Fitting an antibody to a charged face of an Lrp/AsnC regulator

How does an antibody grip a surface where acids, bases and greasy side chains sit side by side? Covering a charge costs it its water, so the binder must offer a partner in return while still fitting the nonpolar patches nearby. That is the problem at this site on an archaeal Lrp/AsnC family transcriptional regulator, which spans helix, strand and loop.

Target sequence: MMAIGFILITTLPGREQEVRDKLDKIKLVTSRWMLFGEYDLLARVHSDDEFSLTKCIVEEIRPIDGIADTKTLLGAEI

Starting antibody Fv: VH: QVQLVQSGAEVKKPGASVKVSCKAFGYTFTYHPIHWVRQAPGQGLEWVGWIFPYNGKTNYAQKFQGRVTMTRDTSISTAYMELSRLRSDDTAVYYCARKDRKTQVLDIWGQGTMVTVSS VL: DIQMTQSPSSVSASVGDRVTIACRASESVLMLVNWYQQRPGKAPQLLIYAGSYLQSGVPSRFSGSGSGTDFTLTINSLQPEDFATYYCQQEFLEPLTFGGGTKLEIK

The two are predicted to dock like this:
């Protein structure tokens, strides 16, 4: 079963486009959106399993320099 | 070097309020959320909520909604937690902790503030 | 809310022993579990984050494993300074929740 994650991102002031551009370089990030309101960005992550999903989140997304906060949601295929 | 320093112990009566401070040193205060976690004597850890100092946004555990207010003063790099309508079961050590933006975990904790509520 | 059930509640061990502490989440939290050490009268200190990542400055005798609902903290070759209380904590959903703690005592 593929694992799907959605990462809600709050950026540091003025760093939204920089973070978006860095998300676009991450292989497992299949989509991302600029948001209005409480969060600044949403990233969708597709991986083979929960381990690979977590590894992408912890090693590739969270360390992006312009990020202040993230929330992780687990997705399911319907 | 990177540290959080909290205000001193408080003794309060039921029905009163308490405001605990948490001053940040050695990092950019506005870049990292501050979480509050409490620990009753001899008990485990209970999450109270967080504040993001950049914009003052907060999120509180439902148990504390309506009784807790978290604020900050960015000019002195200080976060505050105020708990109102105190009860004896609010007796606890209250910790502030920094959520590191790179790892998203609570990596630096204040020394704790004992709040005792007794009649 | 996600409940974290920690076992055992206490363990007696000797210096040099291998100790394993278990934590179970009431629903899947991926690998998003952190482990803290708390010495008496002190604030918790982060040891392990996101299941298995070692925090800077933490000795390599500490390790974490698990995914989904079942997680473990392992201390290899126990040292005198390791006698403390250990907490797991899930970071997957708010409210953040902690296990009830495991007190590690000298035998």
């Amino acid at each position: 079963m593929m694992a799907i994650g959605f990462i809600l991102i709050t950026t540091l002031p003025g760093r939204e486009q920089e973070v978006r551009d860095k998300l676009d370089k991450i292989k497992l990030v299949t989509s991302r959106w600029m948001l209005f309101g409480e969060y600044d960005l949403l990233a969708r992550v597709h991986s083979d399993d929960e381990f690979s999903l977590t590894k992408c989140i912890v090693e590739e997304i969270r360390p992006i320099d312009g990020i202040a906060d993230t929330k992780t949601l687990l997705g399911a295929e319907i | 070097q990177v540290q959080l320093v909290q205000s001193g112990a408080e003794v309060k009566k039921p029905g009163a309020s308490v405001k605990v401070s948490c001053k940040a040193f050695g990092y950019t205060f506005t870049y990292h959320p501050i979480h509050w976690v409490r620990q009753a004597p001899g008990q485990g850890l209970e999450w109270v909520g967080w504040i993001f100092p950049y914009n003052g946004k907060t999120n509180y555990a439902q148990k504390f909604q309506g009784r807790v207010t978290m604020t900050r003063d960015t000019s002195i790099s200080t976060a505050y937690m105020e708990l109102s309508r105190l009860r004896s079961d609010d007796t606890a050590v209250y910790y502030c902790a920094r959520k590191d933006r790179k790892t998203q975990v609570l990596d630096i904790w204040g020394q704790g503030t004992m709040v005792t509520v007794s009649s | 809310d996600i409940q974290m059930t920690q076992s055992p509640s206490s363990v007696s061990a000797s210096v040099g022993d291998r100790v394993t502490i278990a934590c179970r989440a009431s629903e899947s939290v991926l690998m998003l579990v952190n482990w803290y050490q708390q010495r008496p009268g002190k604030a918790p200190q982060l040891l392990i984050y996101a299941g298995s990542y070692l925090q800077s400055g933490v000795p390599s005798r500490f390790s974490g494993s698990g995914s989904g609902t079942d997680f473990t903290l392992t201390i290899n070759s126990l040292q005198p300074e390791d006698f403390a209380t250990y907490y797991c904590q899930q970071e997957f959903l708010e409210p953040l929740t902690f296990g009830g703690g495991t007190k590690l005592e000298i035998k």

Antibody residues carry H: for the heavy chain or L: for the light chain, and target residues have no prefix. Numbering runs sequentially along each chain. Every structure and binding effect here, however plausible, is predicted rather than measured.

At the start, the CDR-H3 loop lies along the target from Arg62 to Thr70, while the light chain meets the helix running from Glu50 to Glu59. Each design is made from, and compared with, the best so far, called the reference. The starting antibody is the first reference.

1. L:M31N leaves predicted binding about the same. In CDR-L1, L:Met31 rests against Phe51 and Thr54 on the helix, while the shorter, polar asparagine reaches only Thr54. The Phe51 contact therefore seems to be worth little. The reference keeps its methionine.

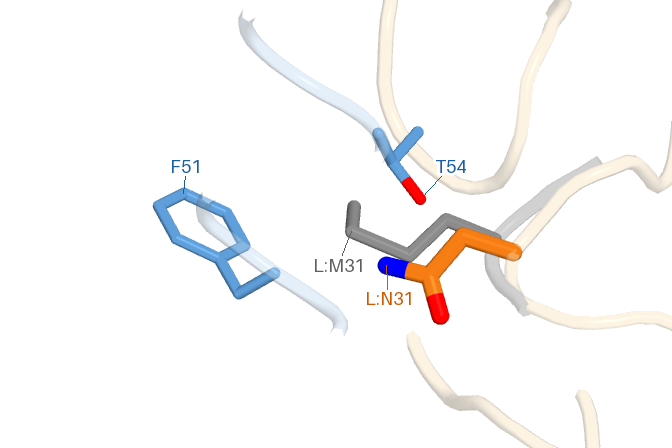
L:M31N beside Phe51 and Thr54, with the old side chain gray, the new one orange and target residues blue. Here and below, any dashes link polar atoms that lie close in one sampled model; the text counts only contacts that most of the models share.

2. H:K102D/L:L30N/L:A50I brings a large predicted loss and is dropped. The complex cannot be modelled reliably, leaving only the old contacts as clues. H:Lys102 in CDR-H3 forms a salt bridge with Asp65, which an aspartate would probably repel. L:Leu30 in CDR-L1 sits against Glu50, Leu53 and Leu74, a largely greasy setting for asparagine, and L:Ala50 in CDR-L2 meets Val58, where isoleucine might be crowded. Any of these could contribute.

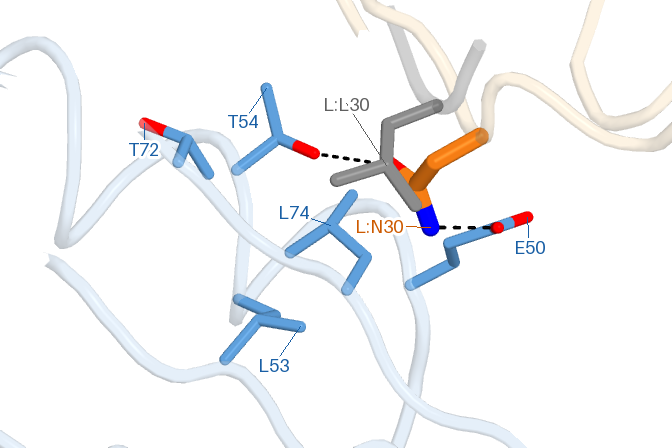
L:L30N among Glu50, Leu53, Thr54, Thr72 and Leu74.

3. H:R101W/L:M31Y/L:Y53E is a far poorer predicted binder, again with no trustworthy placement, so the reference stands. H:Arg101 in CDR-H3 lies against Leu12, Ile67 and Ala68, and holds Asp65 through a salt bridge and a backbone hydrogen bond. Tryptophan cannot supply that charge. L:Tyr53 in CDR-L2 covers Val58 and hydrogen-bonds to Glu59, so glutamate there may set acid against acid. The individual effects cannot be separated.

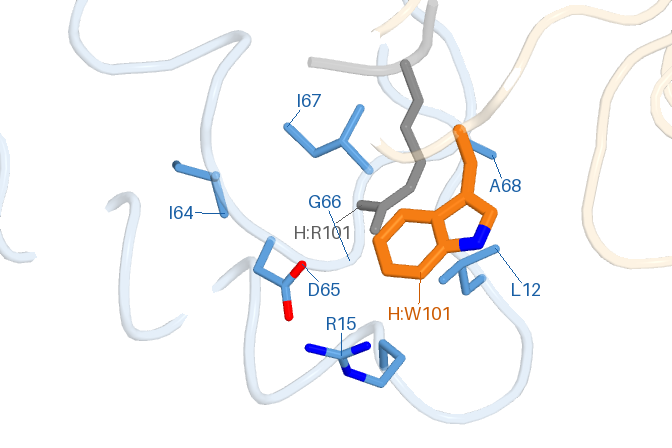
H:R101W near Leu12, Arg15, Asp65, Ile67 and Ala68.

4. H:K57H/H:Q104E/L:M31L gives a predicted loss and is set aside. In CDR-H2, the salt bridge from H:Lys57 to Glu38 gives way to a faint histidine contact. In CDR-H3, H:Glu104 gains a salt bridge with Arg62, but sits close to Asp69 and loses the glutamine's hydrogen bond to the Ala68 backbone. L:Leu31 keeps the methionine's partners, and L:Ser28 gains a hydrogen bond to Glu50. The lost interactions and neighbouring acids may together outweigh the gains.

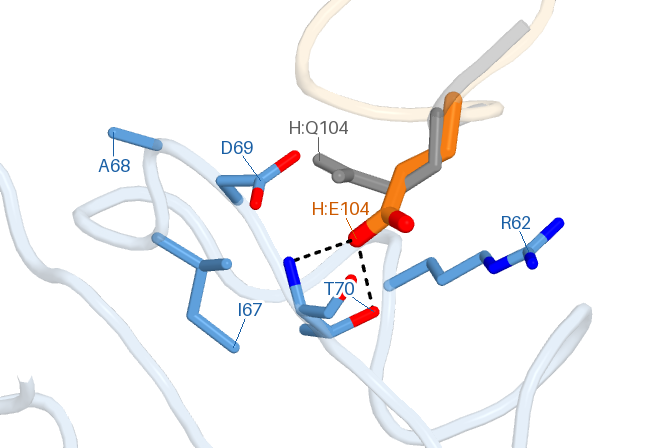
H:Q104E with Arg62, Ala68, Asp69 and Thr70.

5. L:S28Y is a better predicted binder. The small CDR-L1 serine only grazes Glu50, whereas tyrosine hydrogen-bonds to it and lies against both Glu50 and Leu74. A ring tipped with a hydroxyl seems well suited to a spot where an acid adjoins a hydrophobic side chain. Although L:Ala50 loses its contact with Val58, this design becomes the reference.

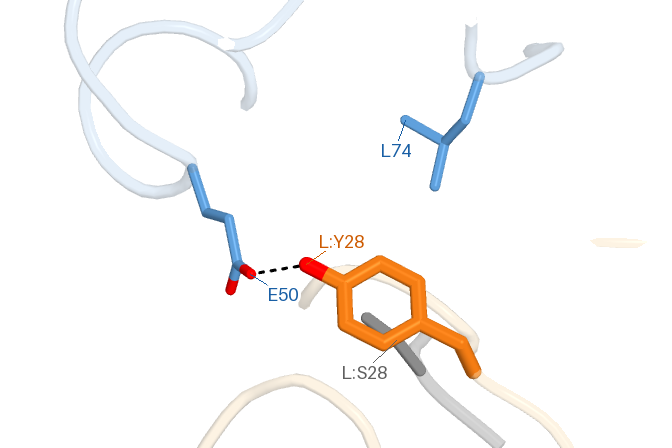
L:S28Y next to Glu50 and Leu74.

6. With H:Y54A, predicted binding hardly moves. The CDR-H2 tyrosine leans on Pro13, and alanine makes no lasting contact with the target. Aromatic rings often pair well with proline, but this pairing appears dispensable. The reference is unchanged.

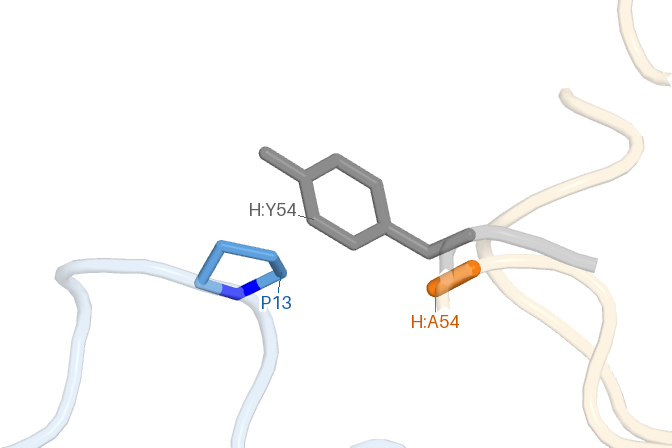
H:Y54A beside Pro13.

7. H:R101Y causes a large predicted loss and is not kept. Arginine pairs with Asp65 while lying against Leu12, Ile67 and Ala68; tyrosine merely brushes Arg62, Asp65, Ile67 and Ala68. Next door, H:Lys102 also loses its hold on Pro63, including a backbone hydrogen bond. Because this change comes alone, it shows that the position matters, probably because arginine's long, positively tipped side chain anchors this part of CDR-H3.

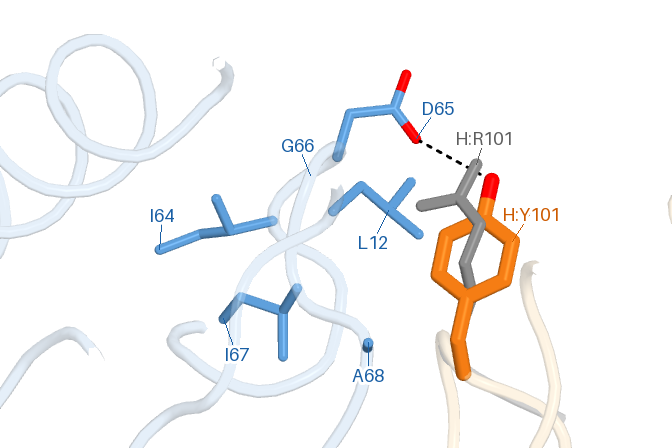
H:R101Y near Leu12, Asp65, Ile67 and Ala68.

8. H:R101W/L:M31Y/L:E91D is a much poorer predicted binder, and the reference stays. Its placement is too uncertain to read new contacts. Removing H:Arg101 is a likely cause, given design 7. However, shortening L:Glu91 in CDR-L3 could also break its salt bridge with Arg62, and a bulky tyrosine in place of L:Met31 cannot be ruled out.

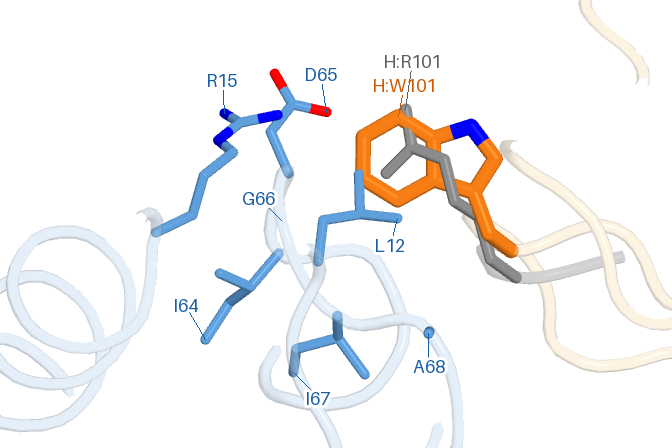
H:R101W with Leu12, Arg15 and the stretch from Ile64 to Ala68.

9. H:P33Y/H:K57R/H:Q104H produces a predicted gain. In CDR-H1, proline scarcely reaches Ala68, while tyrosine covers Ala68 and Asp69. H:Arg57 settles against Glu38, which the lysine only skims in the current reference. H:His104 keeps the glutamine's contacts with Arg62, Asp69 and Thr70, trading hydrogen bonds to the Ala68 and Thr70 backbone for bonding to the Thr70 side chain. H:Arg101 also engages Asp65 more fully while leaving Ile67. A closer overall fit may explain the gain, though no single change can claim it. All three join L:S28Y in the new reference.

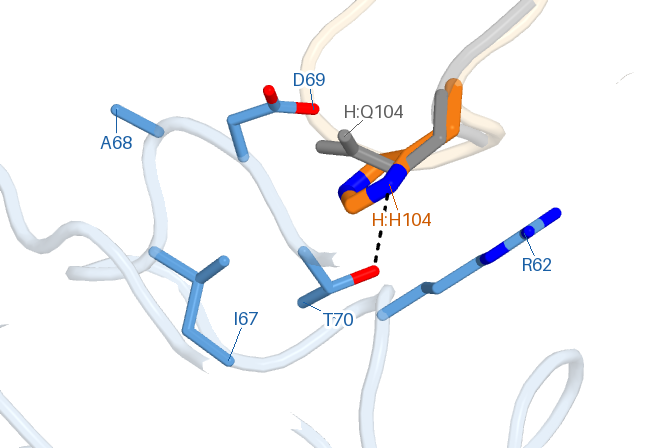
H:Q104H among Arg62, Ala68, Asp69 and Thr70.

10. H:F52W/H:Y54S/L:M31A is predicted to bind about as well as the reference, which stays. In CDR-H2, H:Trp52 adds Leu12 to the phenylalanine's contact with Ala68. H:Ser54 and L:Ala31 retain only glancing contacts with Pro13 and Thr54, respectively. Elsewhere, H:His104 gains a hydrogen bond to the Thr70 backbone and L:Ala50 returns to Val58. These effects may cancel, or may each be small.

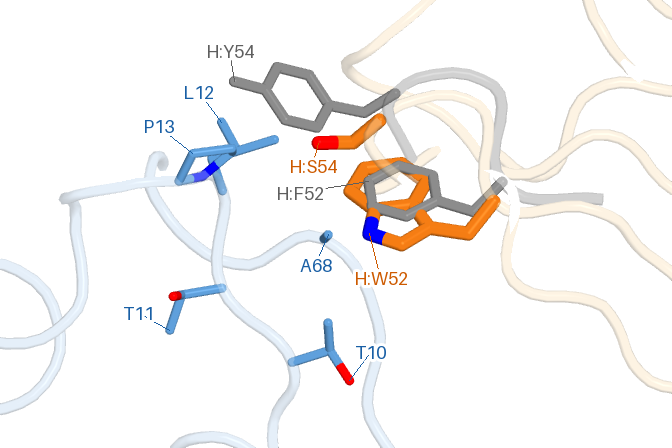
H:F52W/H:Y54S near Thr10, Leu12, Pro13 and Ala68.

11. For H:R57L/H:K102N/L:L30Q, the result is a large predicted loss, and the changes are discarded. H:Leu57 lets go of Glu38. H:Asn102 only grazes Arg62 and Pro63, losing the lysine's salt bridge with Asp65 and its hydrogen bond to the Pro63 backbone. L:Gln30 keeps Leu53 and hydrogen-bonds to Thr54, but gives up Glu50 and Leu74. Design 2 also replaces H:Lys102 and L:Leu30, which suggests that at least one of them is important.

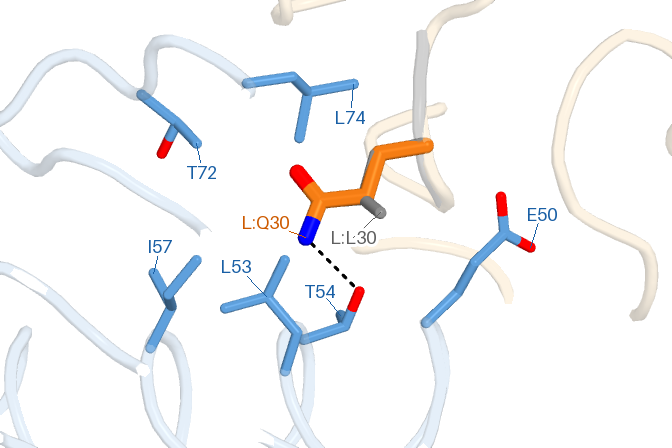
L:L30Q with Glu50, Leu53, Thr54 and Leu74.

12. H:H104E/L:Y28N/L:M31Q comes out level in predicted binding, so the reference holds. H:Glu104 again pairs with Arg62 while sitting near Asp69, and attraction may offset repulsion. L:Asn28 keeps the hydrogen bond to Glu50 without the ring's broader contact, and L:Gln31 still meets Phe51 and Thr54. Glutamate is thus tolerable here, a reason not to blame it alone for design 4. The contacts do not settle why giving up L:Tyr28 brings no net cost.

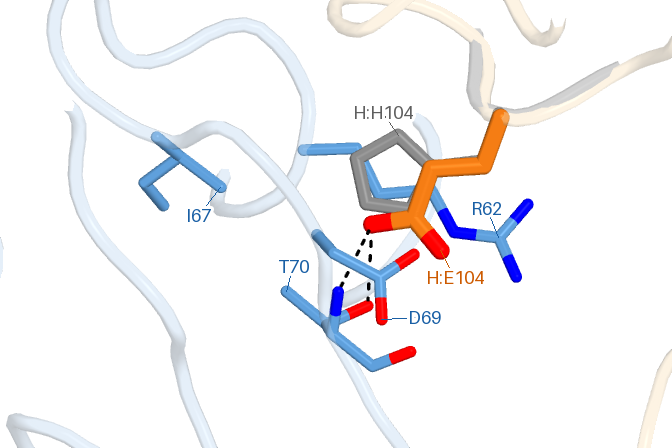
H:H104E beside Arg62, Ile67, Asp69 and Thr70.

13. H:F52W on its own makes no clear difference to predicted binding. The larger ring keeps Ala68 and this time reaches Thr10. Phenylalanine apparently supplies what this spot needs already, and it stays in the reference.

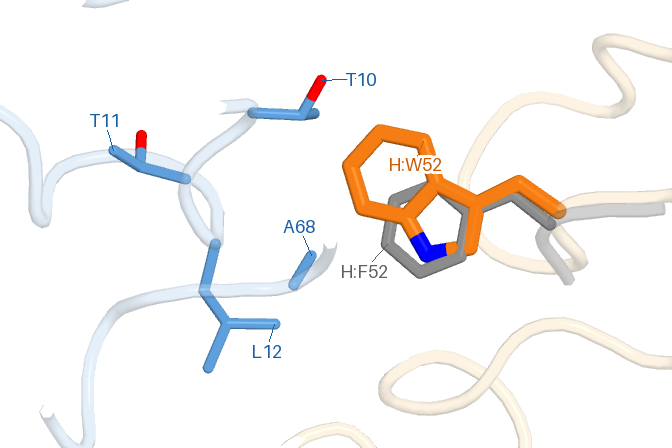
H:F52W near Thr10, Thr11, Leu12 and Ala68.

14. H:Y33F/H:F52Y/L:E94D yields neither a predicted gain nor a loss, and is not adopted. H:Phe33 still covers Ala68 and Asp69, and H:Tyr52 still meets Ala68, suggesting that the rings matter more than their hydroxyls. In CDR-L3, L:Asp94 preserves the salt bridge with Lys71 without the glutamate's closeness to Asp69. Any benefit may be offset by H:Arg101 and H:Lys102 sitting less snugly against Asp65.

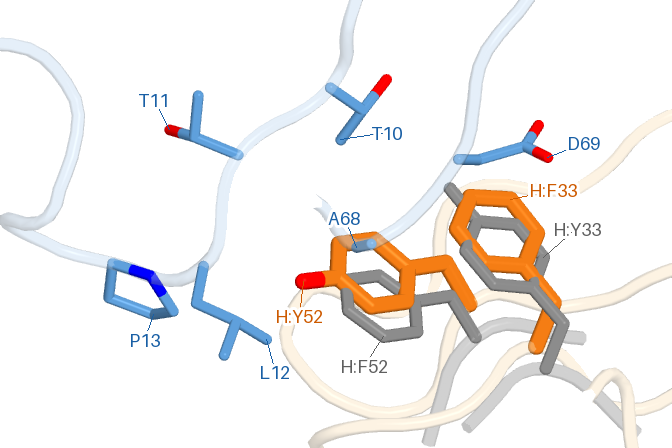
H:Y33F/H:F52Y with Thr10, Leu12, Pro13, Ala68 and Asp69.

15. H:Y54S is essentially neutral for predicted binding, and the reference remains. Serine keeps only a trace of the tyrosine's contact with Pro13. As with alanine in design 6, the ring appears to contribute little.

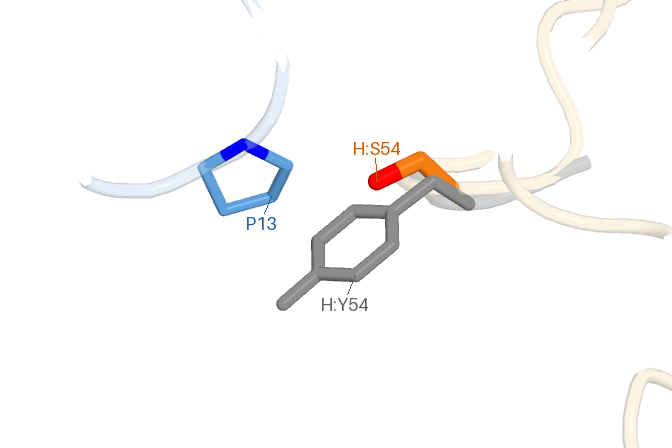
H:Y54S next to Pro13.

The best overall is design 9, which carries H:P33Y/H:K57R/H:Q104H/L:S28Y. It is a far better predicted binder than the starting antibody, and its interface is modelled with confidence.

Final sequence: VH: QVQLVQSGAEVKKPGASVKVSCKAFGYTFTYHYIHWVRQAPGQGLEWVGWIFPYNGRTNYAQKFQGRVTMTRDTSISTAYMELSRLRSDDTAVYYCARKDRKTHVLDIWGQGTMVTVSS VL: DIQMTQSPSSVSASVGDRVTIACRASEYVLMLVNWYQQRPGKAPQLLIYAGSYLQSGVPSRFSGSGSGTDFTLTINSLQPEDFATYYCQQEFLEPLTFGGGTKLEIK

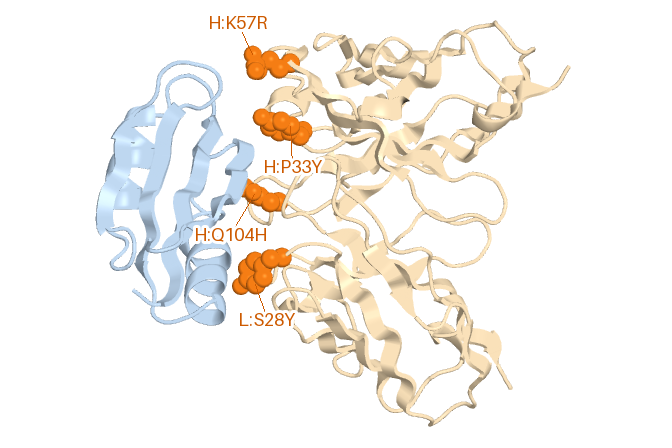
The final complex, with the target pale blue, the antibody pale orange and side chains that differ from the start as orange spheres.

So what does this target want? The predictions favor positive charge facing Asp65 in the target loop. H:Arg101 has the clearest support, since replacing it with tyrosine alone causes a large predicted loss. They also favor keeping H:Lys102 at the same acid and hydrophobic L:Leu30 against Leu53 and Leu74, although those two are only ever changed together.

Around that core, the predictions favor L:Tyr28 spanning Glu50 and Leu74. They also favor, as a set, an aromatic ring at H:33 over Ala68 and Asp69, H:Arg57 at Glu38 and H:His104 at Thr70. The best design retains L:Tyr53 at Glu59 and acids at L:91 and L:94 facing Arg62 and Lys71, though none is tested alone.

There is more freedom at H:54, which accepts small side chains, at L:31, which accepts small or polar ones, and at H:52, where the aromatics tried are roughly equivalent. The main things to avoid are aromatic replacements for H:Arg101 and designs that remove the charge at H:102 while making L:30 polar.